# Side-chain changes in a minibinder against ribonuclease VapC

The target is ribonuclease VapC from Archaea.

Target sequence: MIVVDASALVKYILHEEGWDRVAFYIREMRPLYSVDHVVKEVGNALWKHSLKKVVDTTTVLKLFQAFLRLIETEVIVVEPEIKYVQSALEIALQEGITLYDALYIAQAQRLGAPMITSDRKQAEVATRLGIHVHLIA

Starting binder sequence: SPDWSARQLYDALSRAVEDGADPEDILDLADRLVAALDAGDYGEDGFTPEQVGTVKLQVAAVLILADVAPRRQRRRARQ

Backbone model:
Amino acid sequence: MIVVDASALVKYILHEEGWDRVAFYIREMRPLYSVDHVVKEVGNALWKHSLKKVVDTTTVLKLFQAFLRLIETEVIVVEPEIKYVQSALEIALQEGITLYDALYIAQAQRLGAPMITSDRKQAEVATRLGIHVHLIA
Amino acid sequence: SPDWSARQLYDALSRAVEDGADPEDILDLADRLVAALDAGDYGEDGFTPEQVGTVKLQVAAVLILADVAPRRQRRRARQ
């Protein structure tokens, strides 16, 4: 059981440096877990990426559809954020991170699971809270 | 063919996706295409640097869909 946050998933989906390390977990360690908020975060990251590069709308939509297939087939199991949001707010207030980032830490803490992230601040907070972290740099 | 140009690989991948080819065949063509683009093997049909970036994102979408399938077999002999 392993939790994946939006930062790691974006690297995988956009084939950014380190994507193959995330791909290992998707291929070999399924199912991965996340909160349903991740869908909006990935969608927004794809939208931001399209603003920075000459890439057509069809390609962006194909990437997002491919990501949704991972959820629909339960390669990534998403849980309702409402399950974790109170614990996430407590973590966010204690650690000085966003509520959005704290959702994934709250999930990992309750599941007793390690997490995958490409965000160094996220990894530092999770480690302080006793979570084993795979940082994708 | 192991000697295919990036253009030939792009066309073959497009056909394989359209025809619903086996995911492992699609993955092989996608890996070979990325390798050809990285090596500068554009042939005389030419990809611009901007087109290379676009093609790599299109390939990423194909690779993600191939990863949906259960992992029974590993590609070991890719060149």
């Amino acid at each position: 059981m392993i939790v994946v946050d939006a930062s790691a998933l974006v690297k995988y989906i956009l084939h950014e440096e380190g994507w193959d390390r995330v791909a290992f977990y998707i291929r070999e360690m399924r199912p991965l877990y996340s909160v349903d908020h991740v869908v909006k975060e990935v969608g927004n990251a794809l939208w931001k990426h399209s603003l920075k590069k000459v890439v057509d709308t069809t390609t962006v939509l194909k990437l997002f559809q491919a990501f949704l297939r991972l959820i629909e087939t339960e390669v990534i199991v998403v849980e309702p954020e409402i399950k974790y949001v109170q614990s996430a707010l407590e973590i966010a207030l204690q650690e000085g991170i966003t509520l959005y980032d704290a959702l994934y830490i709250a999930q990992a803490q309750r599941l007793g699971a390690p997490m995958i992230t490409s965000d160094r601040k996220q990894a530092e907070v999770a480690t302080r809270l006793g979570i084993h972290v795979h940082l994708i740099a | 063919s192991p000697d295919w140009s990036a253009r030939q690989l792009y066309d073959a991948l497009s056909r394989a996706v359209e025809d619903g080819a086996d995911p492992e065949d699609i993955l092989d063509l996608a890996d070979r295409l990325v390798a050809a683009l990285d090596a500068g093997d554009y042939g005389e049909d030419g990809f611009t640097p901007e087109q290379v970036g676009t093609v790599k994102l299109q390939v990423a979408a194909v690779l993600i869909l191939a990863d949906v399938a259960p992992r029974r077999q590993r590609r070991r002999a890719r060149q």

Nothing here was measured in the lab: structures and outcomes alike are computational predictions.

## 1. What does A60Y do?

Ala60, in the binder's fourth helix, rests against the target's His15. With tyrosine there, the design comes out ahead of the start in the prediction and becomes the baseline.

Tyr60 keeps that contact and also reaches target Leu14, while binder Thr54 gains a hydrogen bond to the backbone of target Asp56. The ring probably covers surface that alanine leaves exposed.

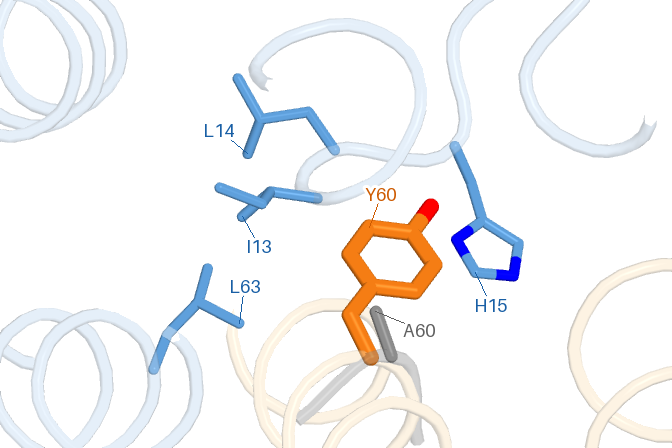
A60Y, with the old side chain in gray, the new one in orange and target Ile13, Leu14, His15 and Leu63 in blue. Dashes in these pictures mark polar contacts in a single prediction; only those that persist from model to model count as bonds in the text.

## 2. How does A61Y+V68W fare?

On the same helix, Ala61 touches target Leu63, and Val68 sits against target Arg69, Leu70 and Thr73. The pair is far inferior by the score and is dropped.

Neither new side chain can be placed reliably. Crowding is plausible, but either ring could be responsible.

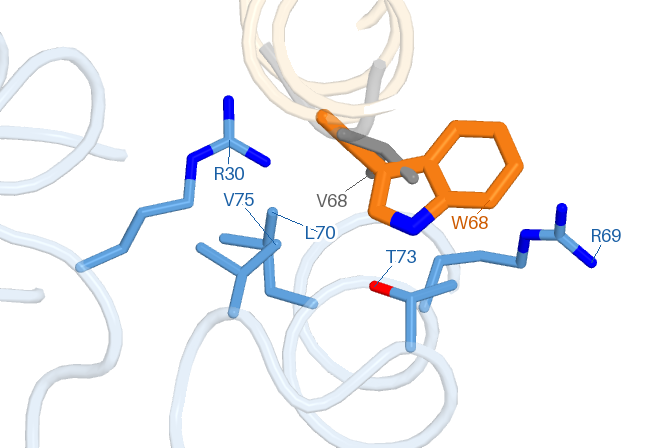
V68W beside target Arg69, Leu70 and Thr73.

## 3. What happens with D67L?

Binder Asp67 forms a hydrogen bond with target Tyr12 and a salt bridge with target Arg27. Leucine comes out far behind in the prediction, so aspartate stays.

The modelled arrangement is too uncertain to read, but a hydrocarbon side chain can make neither polar interaction, which likely explains the loss.

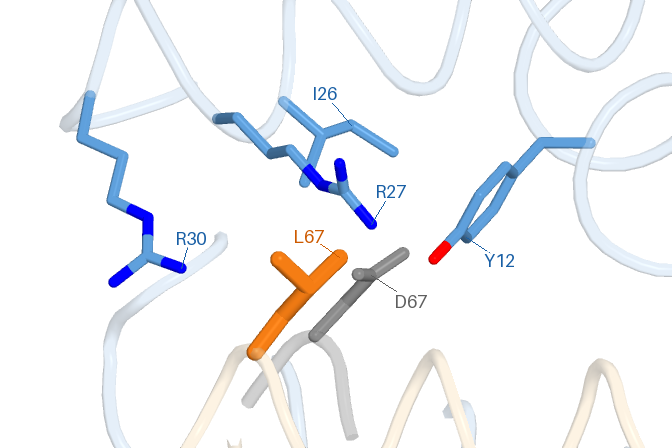
D67L with target Tyr12, Arg27 and Arg30.

## 4. What about E50R+I64Y?

Binder Glu50 lies against target Val54, while Ile64 nestles among target Tyr12, Ile13, Ala66 and Leu70. By the score, this variant is far inferior to the baseline and is set aside.

No dependable binding geometry emerges. Tyrosine may be too large for the pocket, though the charge reversal could also contribute.

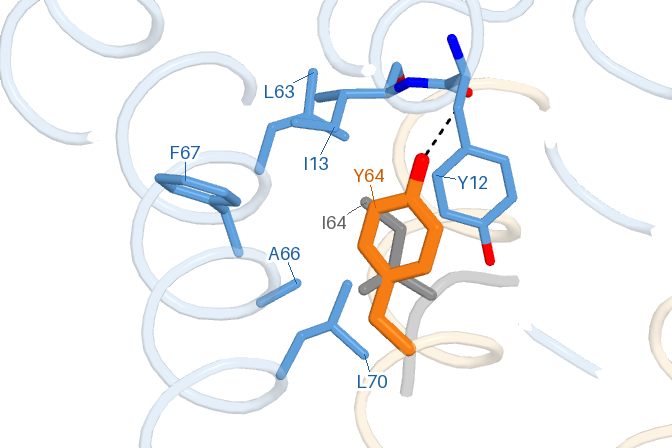
I64Y among target Tyr12, Ile13, Ala66 and Leu70.

## 5. Where does V68T land?

Binder Val68 meets target Arg69, Leu70 and Thr73. Threonine finishes about level in the prediction, and the baseline keeps valine.

Thr68 touches the same residues. Its branched shape resembles valine's, which may be why the hydroxyl is tolerated.

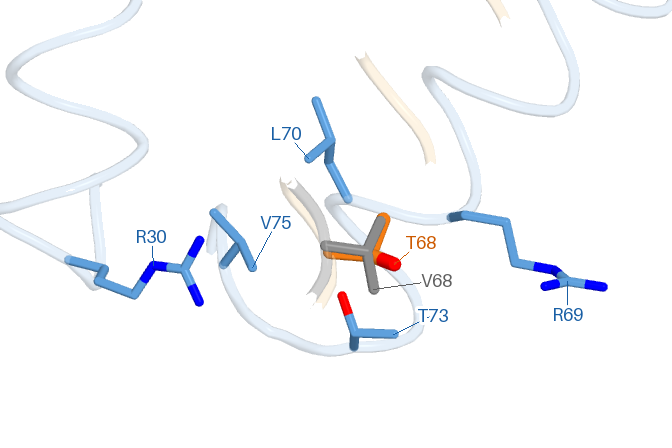
V68T next to target Arg69, Leu70 and Thr73.

## 6. What comes of L63V+R71V?

The binder's Leu63 touches target His15, and its Arg71 lies against target Arg27, bringing positive charges together. The double change is far superior by the score and becomes the baseline.

Val63 and Val71 keep those respective partners, and binder Tyr60 now reaches target Ile13. Relief of charge repulsion is a likely reason, although neither change is tested alone.

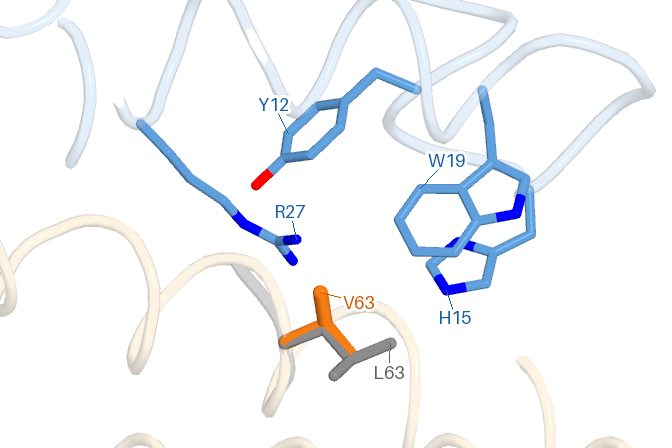
L63V near target Tyr12, His15 and Trp19.

## 7. Does G53P make a difference?

Gly53, early in the binder's fourth helix, only grazes target Val55. The prediction is essentially unchanged with proline, which is not carried forward.

Pro53 meets target Lys53, but contacts elsewhere disappear, including binder Glu50 with target Val54. The gains and losses may cancel.

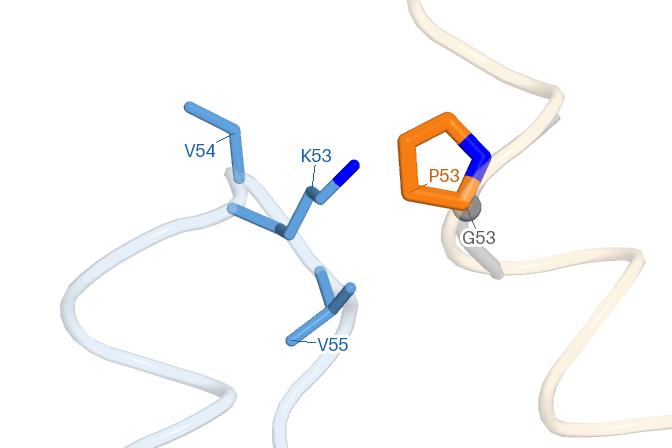
G53P alongside target Lys53, Val54 and Val55.

## 8. How does P70L compare?

Binder Pro70 makes only glancing contact with target Arg30. Leucine comes out ahead in the prediction and joins the baseline.

The new side chain leans on target Arg27. Further along, binder Val71 reaches target Val75, and binder Arg75 hydrogen-bonds to the backbone of target Glu74. Proline lacks the backbone hydrogen that helices use for bonding, so replacing it may help this stretch settle.

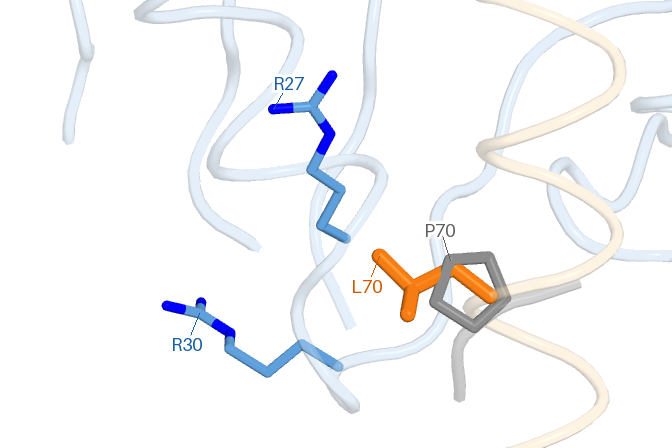
P70L with target Arg27 and Arg30.

## 9. What is the effect of D19N+I64T?

Asp19, in the binder's first helix, has no lasting contact with the target, whereas Ile64 occupies the pocket formed by target Tyr12, Ile13, Ala66 and Leu70. The result is roughly a tie by the score, and neither change is kept.

Asn19 likewise finds no steady partner. Thr64 loses Ile13 but holds the other contacts, suggesting that a smaller branched residue can serve.

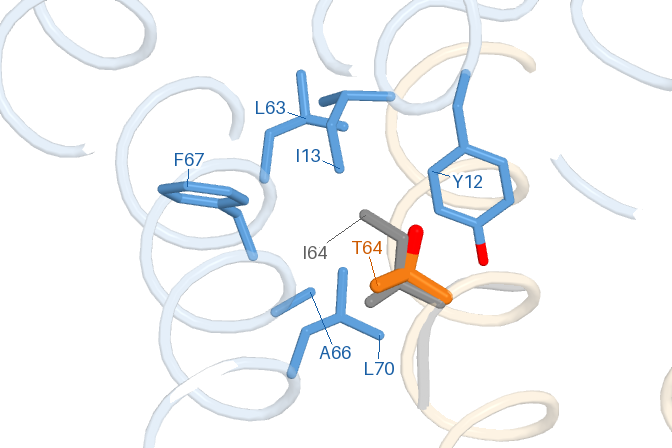
I64T amid target Tyr12, Ile13, Ala66 and Leu70.

## 10. What does L65N do?

Binder Leu65 rests on target Ala66 and Arg69. Asparagine comes out about even in the prediction, leaving the baseline as it is.

Asn65 trades that packing for a hydrogen bond to Arg69, apparently a fair exchange.

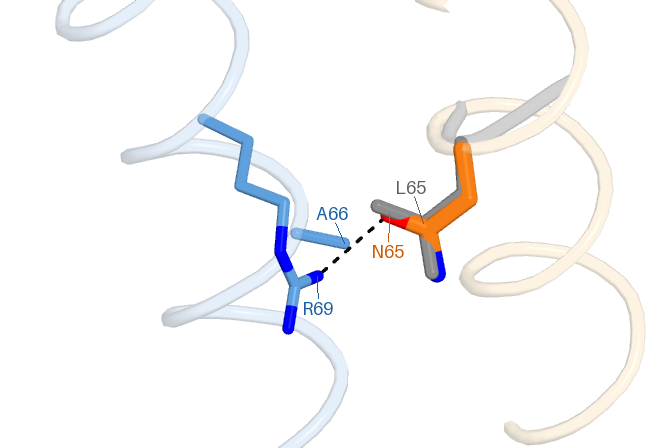
L65N beside target Ala66 and Arg69.

## 11. How does I64F fare?

Binder Ile64 again starts among target Tyr12, Ile13, Ala66 and Leu70. Phenylalanine is far inferior by the score, so isoleucine remains.

The ring keeps those neighbors and adds target Leu63 and Phe67, yet binder Thr54, Ala61 and Val63 all lose contacts. Its bulk may push the helix out of position, so a side chain that touches more need not improve the whole interface.

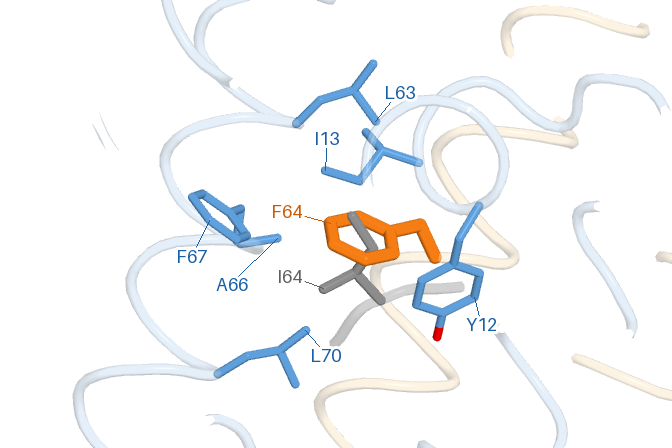
I64F among target Tyr12, Ile13, Leu63, Ala66, Phe67 and Leu70.

## 12. What happens with Y60D+R75F?

Binder Tyr60 covers target Leu14 and His15, and binder Arg75 hydrogen-bonds to the backbone of target Glu74. In the prediction, the pair falls far behind and is discarded.

Asp60 sits against target Ile13, Leu14 and Leu63, while Phe75 gives up the hydrogen bond and meets target Arg30. Placing a charge among hydrophobic residues is probably costly, but the two effects cannot be separated.

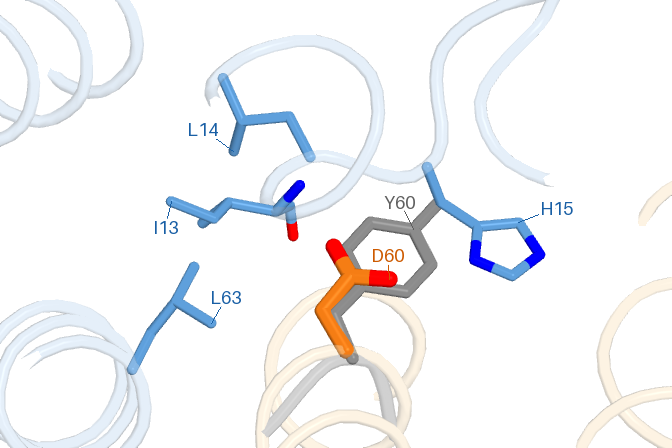
Y60D with target Ile13, Leu14, His15 and Leu63.

## 13. Where does E50F+D67E land?

Binder Glu50 touches target Val54, and Asp67 pairs with target Tyr12 and Arg27. This combination is inferior by the score and is not adopted.

Phe50 adds contact with target Val55, and Glu67 retains both the hydrogen bond and the salt bridge. The contacts do not explain the decline.

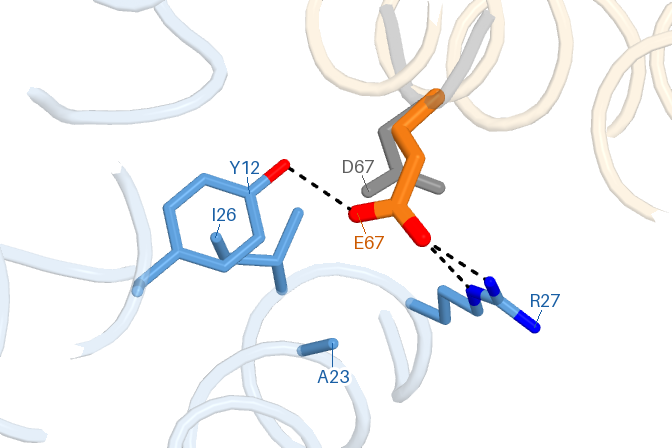
D67E near target Tyr12, Ile26 and Arg27.

## 14. What about Y60F+V63I?

Binder Tyr60 and Val63 both touch target His15, with the tyrosine also on target Leu14. The prediction hardly moves, and the baseline stands.

Phe60 and Ile63 preserve these contacts, suggesting that the ring at position 60 matters more than its hydroxyl.

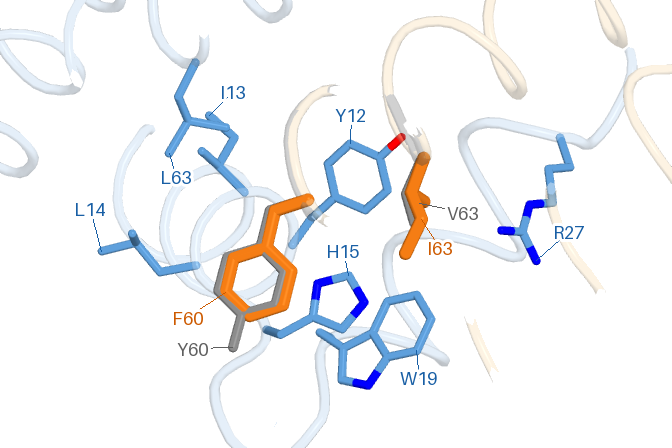
Y60F+V63I beside target Leu14, His15 and Trp19.

## 15. How does D67Q compare?

Binder Asp67 offers a hydrogen bond partner to target Tyr12 and a negative charge to target Arg27. Glutamine comes out behind in the prediction, so aspartate is retained.

Gln67 still bonds to Tyr12 but, being neutral, loses the salt bridge. That points to a role for the charge, and the surviving hydrogen bond may explain why the setback is smaller than with leucine.

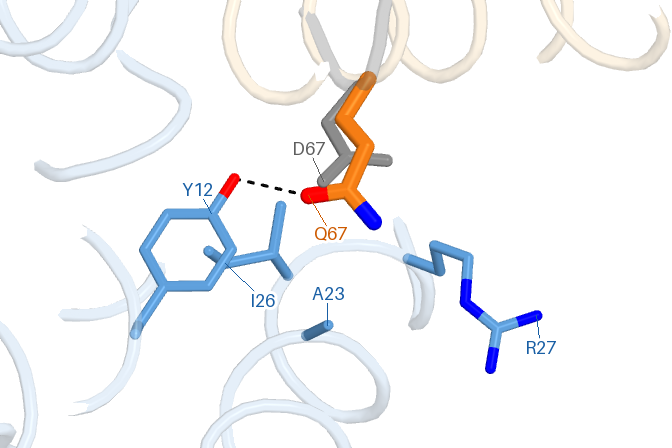
D67Q with target Tyr12, Ile26 and Arg27.

## 16. What comes of L65V+V68I?

Binder Leu65 contacts target Ala66 and Arg69, and Val68 contacts target Arg69, Leu70 and Thr73. By the score, the variant is on a par with the baseline, which stays.

Val65 only brushes Arg69, while Ile68 keeps its predecessor's partners. Both positions seem to accept modest changes in size.

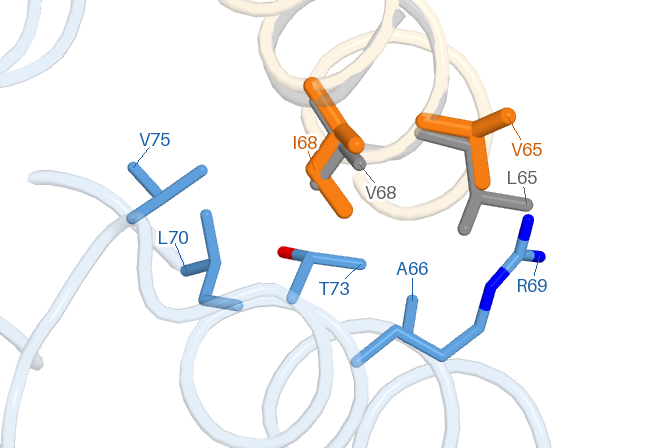
L65V+V68I against target Ala66, Arg69, Leu70 and Thr73.

## What does VapC want from a binder?

The best design is that of trial 8, carrying A60Y+L63V+P70L+R71V. It comes out far ahead of the start in the prediction, and its interface is modelled with confidence.

Final binder sequence: SPDWSARQLYDALSRAVEDGADPEDILDLADRLVAALDAGDYGEDGFTPEQVGTVKLQVYAVVILADVALVRQRRRARQ

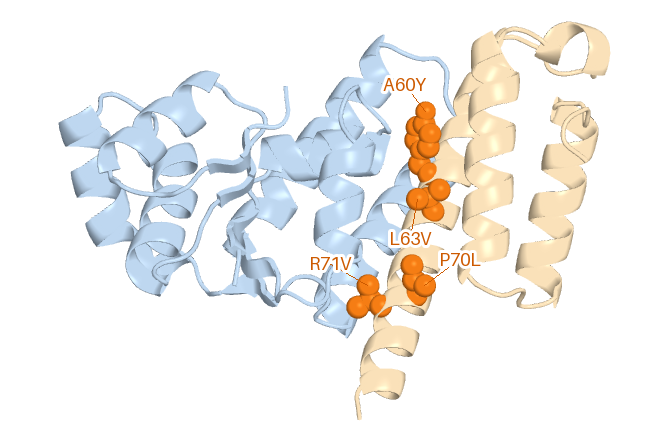
The final complex, with the target in pale blue, the binder in pale orange and side chains that differ from the start as orange spheres.

The predictions favor an interface carried by the binder's fourth helix, with a hydrophobic center. Leu57 lies against target His49, Val55 and Leu63, and an aromatic ring at position 60 covers target Leu14 and His15. Compact branched side chains at 64 and 68 flank target Leu70. Position 65 is more permissive.

Beside this center, they favor aspartate at 67, engaging target Tyr12 and Arg27. Leucine is preferred to proline at binder position 70, and valines at 63 and 71 are favored as a pair.

They argue against aromatic rings at 64 and against removing the charge at 67. On the less certain evidence of combined changes, they also disfavor an acid at 60, large rings at 61 and 68 together, and a positive charge at 71 facing the target's Arg27.